Researcher: The target is an iron chaperone from Micrococcales, possibly just one domain of it, and the binder is a 66-residue minibinder.

Target sequence: MAEFTDYIAGLGEPEKSAVERIHQRALSRLEGVEEGLGYGMPALTYHGKTLLSVQVAKSHIAYYPFSGAVVGALEGDLANFDHSKGTIRFSVDHPLPDDLVDRLIDLRRAEIDLKPGK

Starting binder: DKEVIKFFRKKFKKFGFSDDELDMLVDIILDPYADSDLSLYEKFSIAYEKIKKEYEEKQRKKKLNQ

Predicted structure:
Amino acid sequence: MAEFTDYIAGLGEPEKSAVERIHQRALSRLEGVEEGLGYGMPALTYHGKTLLSVQVAKSHIAYYPFSGAVVGALEGDLANFDHSKGTIRFSVDHPLPDDLVDRLIDLRRAEIDLKPGK
Amino acid sequence: DKEVIKFFRKKFKKFGFSDDELDMLVDIILDPYADSDLSLYEKFSIAYEKIKKEYEEKQRKKKLNQ
Repeated sequence: MAEFTDYIAGLGEPEKSAVERIHQRALSRLEGVEEGLGYGMPALTYHGKTLLSVQVAKSHIAYYPFSGAVVGALEGDLANFDHSKGTIRFSVDHPLPDDLVDRLIDLRRAEIDLKPGK
Repeated sequence: DKEVIKFFRKKFKKFGFSDDELDMLVDIILDPYADSDLSLYEKFSIAYEKIKKEYEEKQRKKKLNQ
């Protein structure tokens, strides 16, 4: 199933492109990215675990890293973005920089690799 | 509100989430899943049913691999 791709297909611009950008960065950085559900949301998965999700809300776009430790590791980099333990908020007009997106992806992938699958 | 969160944390804990994962999950659900007019109970109920389905599917796949 292509849950994340199907979610993106239903979005309007300019938010659709903002979410597609993050999807493509994950695909370019990792082999074995799959699609599925993460806590009920369309999400990207890696080795059967939630990698990330991005959801368009009324007044923002939310990046869900599925890891409080990843958010904590990047706290300084996230100073210009509203965030909490499970959520990073951005918008089309205030996007997450490419290098920050890459670091979010890489840190979660590394976290998944350190916890051999059960 | 506090009681709803406590209630659903207990329900989610059955799926093997750590306390840190539960904190993160609560933040995801409270993020405006977000701009929704749904009550807190409704937001958590929807999330619970989706997560339950994911858990049940995972258990079914384990049985198929046995």

Where do they meet?

Modeller: Mainly on target strands carrying L37, M41, Y64 and R89, and loops carrying Y39, H60, F66 and S84 to T87. All structures and binding effects here are computational predictions, with no experimental measurements behind them. Each trial edits binder residues and is compared with the parent sequence, the best design so far.

Researcher: Binder F17, in a loop, rests on target Y39. D27, in helix 2, lies against target G86 and hydrogen-bonds to K85's backbone. In which direction does F17Q+D27L push binding?

Modeller: Downward, in the prediction, and no reliable pose emerges. Losing an aromatic contact or a hydrogen-bond acceptor could be responsible.

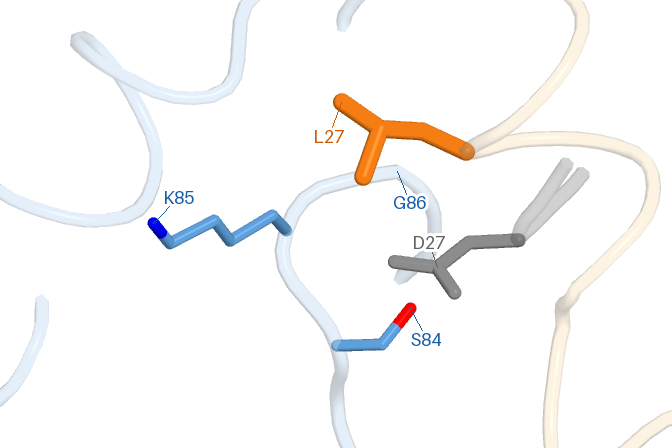
D27L beside target S84, K85 and G86, with the old side chain gray, the new one orange and target residues blue. These views use one predicted model apiece and draw its polar contacts as dashes; the text counts only contacts that most of the models share.

Researcher: In helix 2, M24 touches target Y39, F66, S67 and G86, while I28 touches M41, Y64 and F66. Up, down or flat: binding after M24I+I28V?

Modeller: Flat, as modelled, so the parent stays. I24 keeps F66 and S67, and V28 meets Y39, M41, Y64 and G86. Binder D27 gains hydrogen bonds to target T87, but several contacts with K85 disappear, perhaps cancelling the gain.

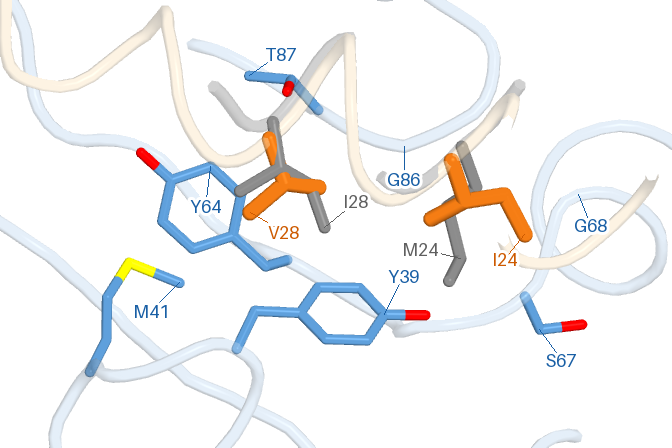
M24I+I28V near target Y39, M41, Y64 and S67.

Researcher: F17 and helix 3's E54 both touch target Y39, and E54 hydrogen-bonds to the Y39 and G40 backbone. Is F17L+E54D likely to hurt the interaction?

Modeller: No, predicted binding stays about the same, and the parent stands. L17 still covers Y39, suggesting leucine can substitute there. The shorter D54 gives up the hydrogen bonds and leans on target L37.

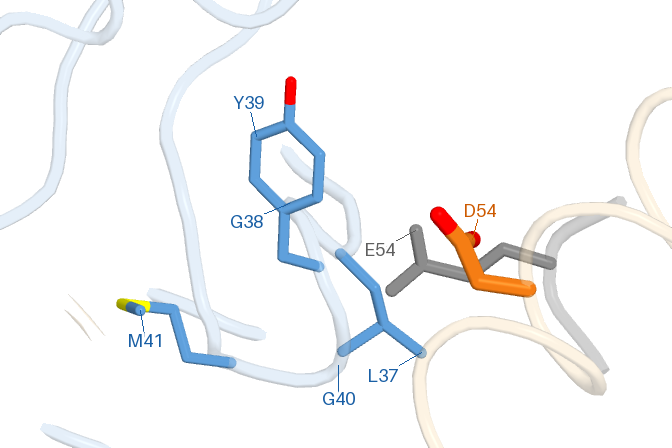
E54D beside target L37 to M41.

Researcher: M24, I28 and E54 still hold their original contacts around target Y39, Y64 and F66. How would M24V+I28V+E54Q change the interaction?

Modeller: It is predicted to strengthen it greatly, and this becomes the parent sequence. V24 touches target F66, and V28 touches Y39, Y64 and G86. Q54 hydrogen-bonds to the L37 and G40 backbone, plausibly helped by an amide that can donate as well as accept. Binder D27 bonds to T87, but it also does so with M24I+I28V, so that alone cannot explain the gain. No single edit can be credited.

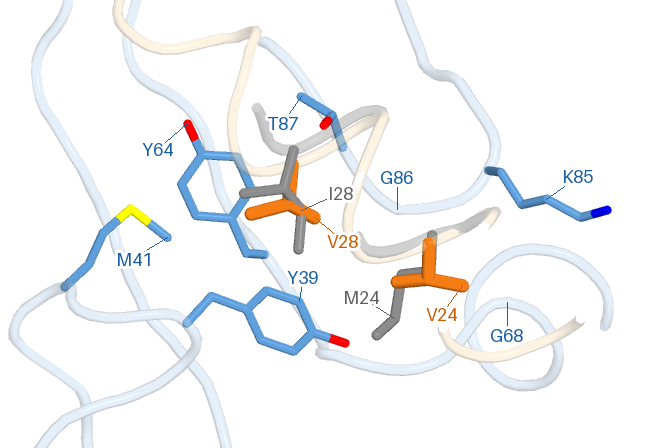
M24V+I28V near target Y39, M41, Y64 and G86.

Researcher: V28 sits against target Y39, Y64 and G86, loop residue D35 contacts K58 and S59, and Q54 holds the L37 and G40 backbone. Suppose V28A+D35F+Q54H were introduced. What would happen?

Modeller: Predicted binding would weaken sharply. A28 reaches only Y64, F35 merely grazes S59, and H54 rests on Y39 without the backbone bonds. Thinner packing and lost hydrogen bonds probably both contribute.

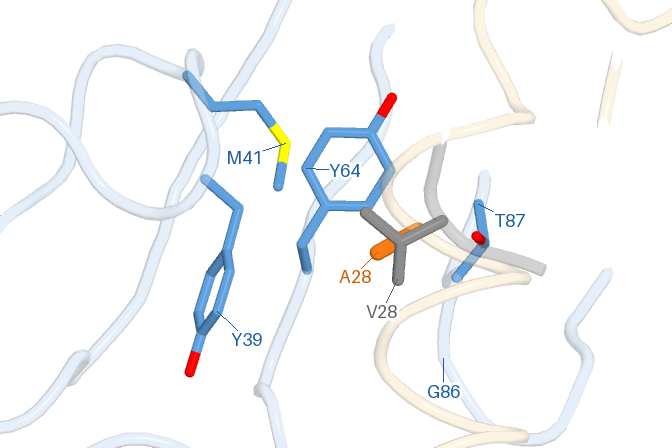
V28A near target Y39, M41 and Y64.

Researcher: V24 touches target F66, and D27 hydrogen-bonds along S84, G86 and T87. D31, also in helix 2, bonds to H60 and Y64 and forms a salt bridge with R89. Tell me whether V24K+D27R+D31E affects binding.

Modeller: It seems to: predicted binding falls steeply, with no dependable pose. Two positive charges arrive near target K85 and R89, and glutamate may be too long for D31's place.

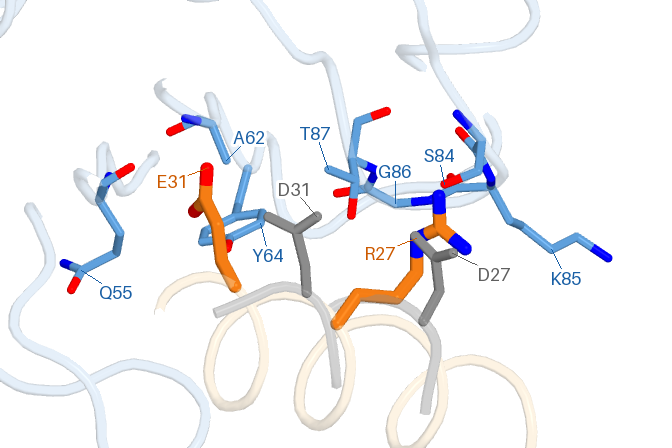
D27R+D31E overlaid on the parent's pose, near target Y64 and S84 to T87.

Researcher: Loop residue A34 just brushes target R89, and Q54 bonds to the L37 and G40 backbone. In which direction does A34E+Q54E push binding?

Modeller: Far downward, by prediction. E34 finds no lasting partner. E54 keeps the G40 bond and touches Y39 but loses L37. That fits a role for the amide donor, though the added negative charge could also matter.

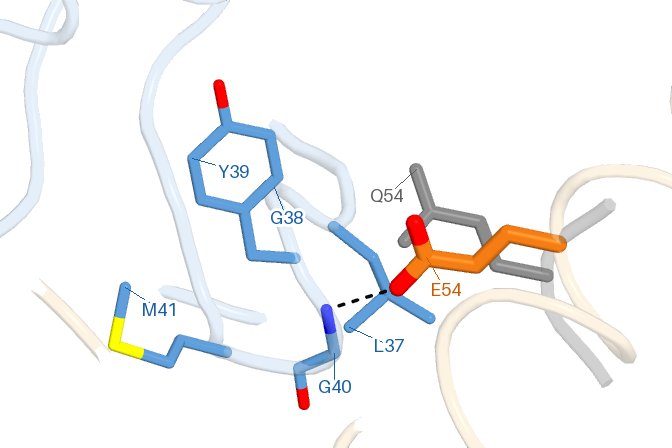
Q54E beside target L37, Y39 and G40.

Researcher: V4, in helix 1, and loop residue S36 have no regular target partners, while D31 engages H60, Y64 and R89. Up, down or flat after V4I+D31N+S36T?

Modeller: Down, and the computed drop is large. I4 and T36 still make no lasting contact. N31 hydrogen-bonds to all three partners but cannot form the salt bridge. That suggests the charge matters, although the other edits might disturb the binder itself.

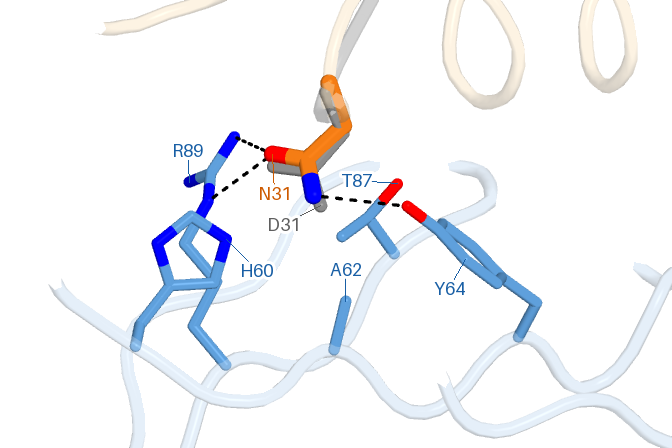
D31N among target H60, Y64, T87 and R89.

Researcher: D23, in helix 2, forms a salt bridge with target K85, and D27 bonds to S84, G86 and T87. Is D23Y+D27S likely to hurt?

Modeller: Yes, badly, in the model. Y23 lies against K85 without pairing charges, and S27 scarcely reaches G86. Serine is probably too short to replace the carboxylate's network.

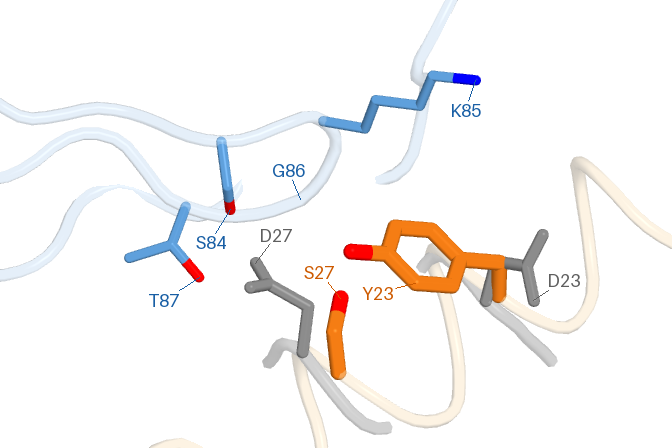
D23Y+D27S along target S84 to T87.

Researcher: D31 holds target H60, Y64 and R89, D35 contacts K58 and S59, and Q54 holds L37 and G40. How would D31Y+D35L+Q54H change the interaction?

Modeller: It is expected to weaken it severely, and the binder has no trustworthy placement. Two acids facing basic residues vanish, and tyrosine may crowd the site.

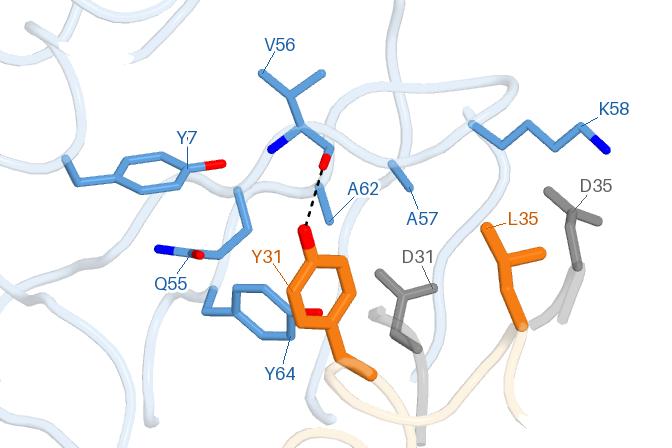
D31Y+D35L near target Q55, K58 and Y64.

Researcher: F17 covers target Y39, D27 grips the S84 to T87 loop, and D31 pairs with R89. Suppose F17I+D27T+D31V were introduced?

Modeller: Predicted binding would be much weaker, again without a credible pose. Since leucine seems tolerated at 17, losing both carboxylates is the likelier cause.

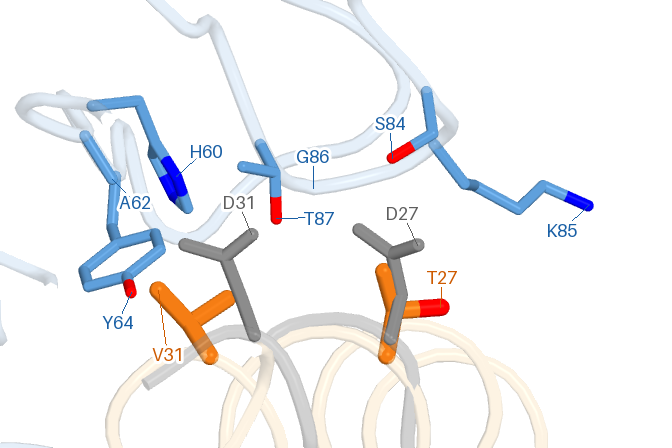
D27T+D31V overlaid on the parent's pose, near target H60, Y64 and S84 to T87.

Researcher: V28 meets target Y39, Y64 and G86, and helix 3's K50 lies against G40. Tell me whether V28Q+K50T affects binding.

Modeller: It seems to: modelled binding weakens greatly. Q28 touches Y39, M41, Y64 and F66, while T50 loses contact. A polar amide may be costly in that hydrophobic patch, however much it touches, though K50T could share the blame.

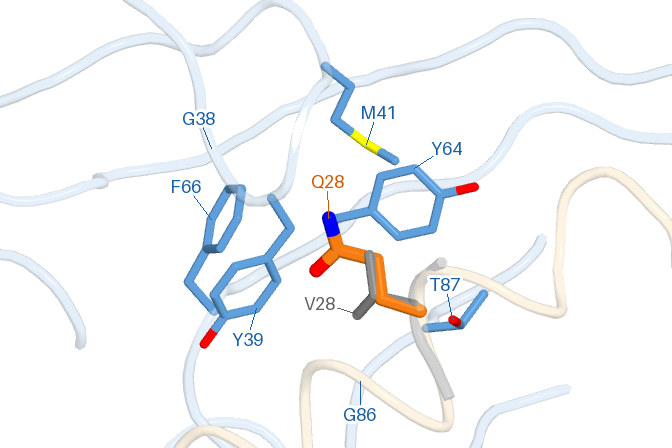
V28Q among target Y39, M41, Y64 and F66.

Researcher: In helix 2, L25 rests on target Y39 and I29 hardly reaches it. In which direction does L25V+I29V push binding?

Modeller: Upward, in the prediction, making this the parent sequence. Both valines now touch Y39, as does binder V24. Smaller side chains may let the helix settle closer around the ring.

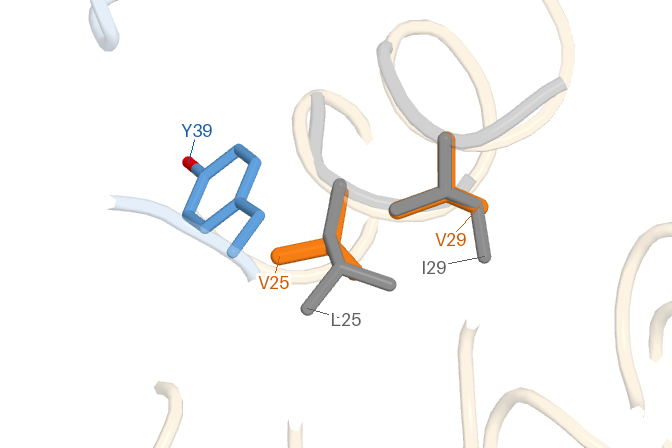
L25V+I29V beside target Y39.

Researcher: D27 touches target K85 and bonds to S84, G86 and T87, while K50 now only skims G40. Up, down or flat after D27H+K50R?

Modeller: Far down, as computed. H27 only brushes that loop, and R50 still skims G40. Histidine apparently cannot reproduce aspartate's hydrogen bonds.

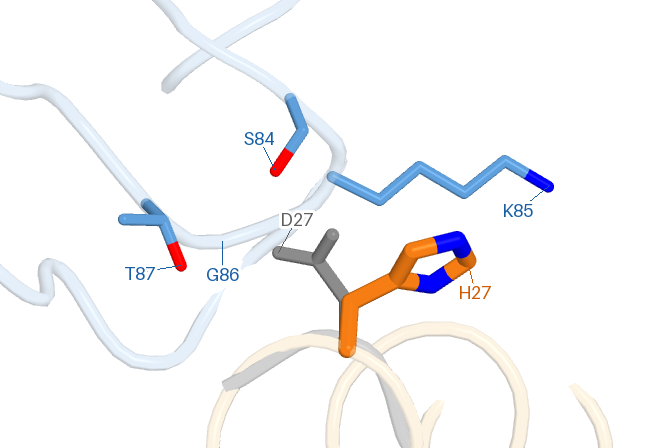
D27H against target S84 to T87.

Researcher: V25 and helix 3's I51 both rest on target Y39. Is V25L+I51L likely to hurt?

Modeller: Yes, the predicted loss is large. Both leucines still touch Y39, but binder V24 and V29 no longer do. Leucine's shape may hold them away, though these contacts hardly explain so large a drop.

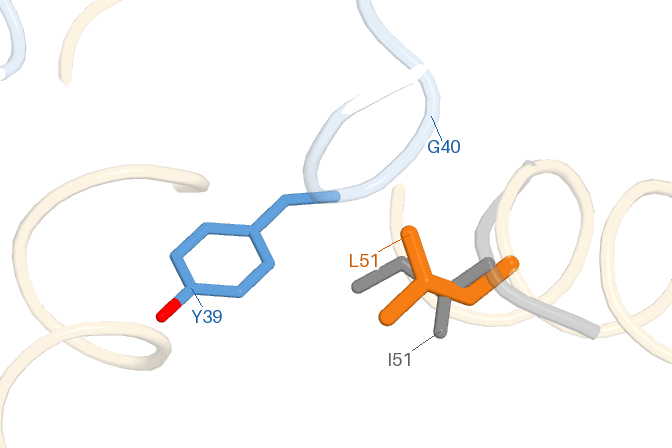
I51L beside target Y39 and G40.

Researcher: D31 binds target H60, Y64 and R89, and D35 touches K58 and hydrogen-bonds to S59. How would D31A+D35Y change the interaction?

Modeller: It would weaken it greatly, by prediction, leaving the pose uncertain. Alanine offers neither charge nor side-chain hydrogen bonds, and tyrosine may fit poorly beside K58.

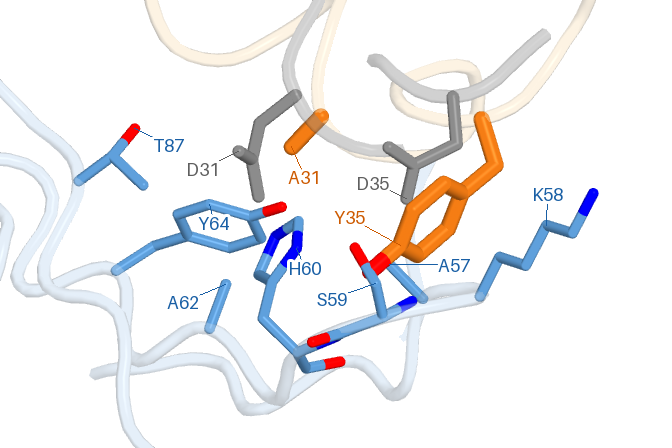
D31A+D35Y overlaid on the parent's pose, near target K58, S59, H60 and Y64.

Researcher: D31 has those same partners, K50 skims target G40, and I51 rests on Y39. Suppose D31Q+K50R+I51V were introduced?

Modeller: Modelled binding would drop sharply. Q31 touches Y64 and hydrogen-bonds to R89, but loses the salt bridge and the bonds to H60 and Y64. R50 makes no lasting contact, and V51 keeps Y39. The longer, neutral residue at 31 is a plausible cause.

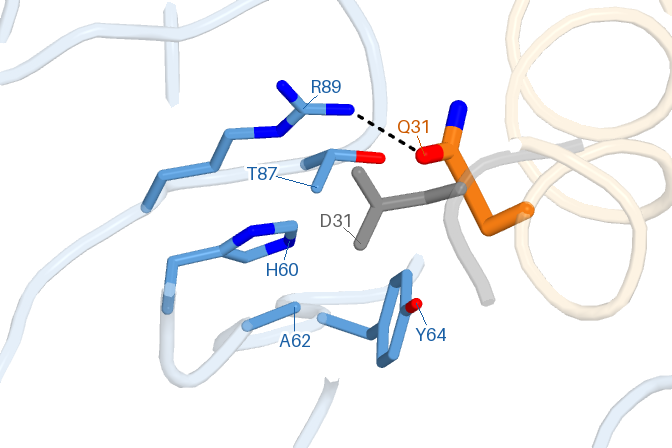
D31Q among target H60, Y64, T87 and R89.

Researcher: P32, in helix 2, lightly touches target M41, A57 and Y64, and A34 brushes H60 and R89. Tell me whether P32L+A34S affects binding.

Modeller: It seems to: predicted binding improves, and both edits are kept. L32 nestles against M41 and Q55, and its backbone hydrogen-bonds to Y64. Leucine supplies more hydrophobic surface and the backbone NH that proline lacks, either of which may help. S34 only grazes H60, but its share isn't isolated. Binder D35 trades its S59 bonds for one to K58's backbone.

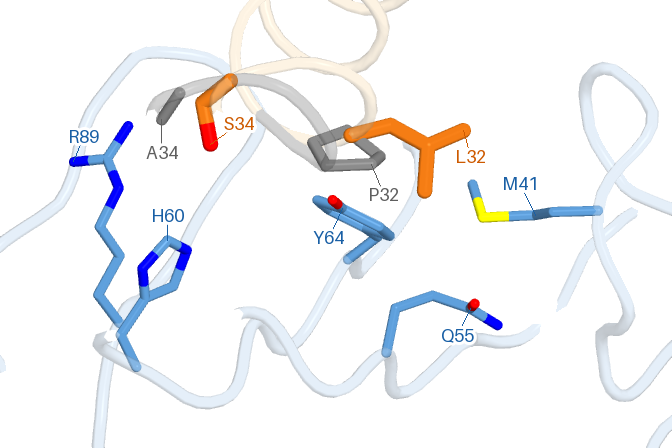
P32L+A34S near target M41, Q55, H60, Y64 and R89.

Researcher: Which design is best overall?

Modeller: That one, carrying M24V+L25V+I28V+I29V+P32L+A34S+E54Q. It has a confidently modelled interface and is predicted to bind far better than the start.

Final binder: DKEVIKFFRKKFKKFGFSDDELDVVVDVVLDLYSDSDLSLYEKFSIAYEKIKKQYEEKQRKKKLNQ

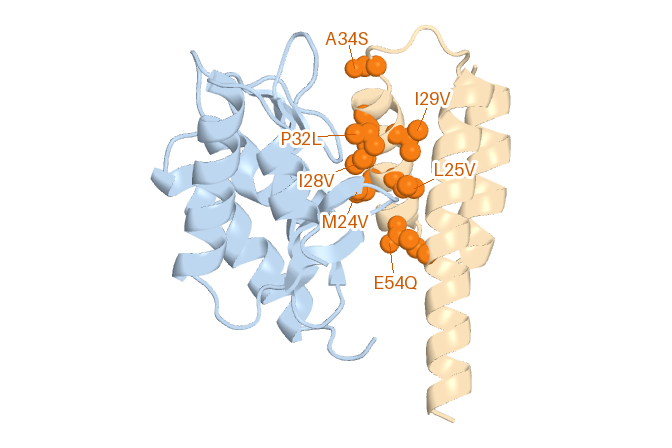
The final complex, with the target pale blue, the binder pale orange and side chains that differ from the start as orange spheres.

Researcher: What does this target want from a binder?

Modeller: The predictions favor two aspartates on helix 2: D27 to hydrogen-bond with the target's S84 to T87 loop, and D31 to engage H60, Y64 and R89. Every variant replacing either fares worse, though always alongside other edits.

They also favor compact hydrophobic residues around target Y39, Y64 and F66: valines at binder 24, 25 and 28, supported by I51 and by phenylalanine or perhaps leucine at 17. The best design adds L32 against target M41, Q54 for the L37 and G40 backbone, and D35 beside K58.

The predictions argue against changing the length or charge of the two aspartates, putting alanine or glutamine at 28, placing bulky hydrophobic residues at 35, or restoring bulk around Y39, although each of those lessons comes from combined edits.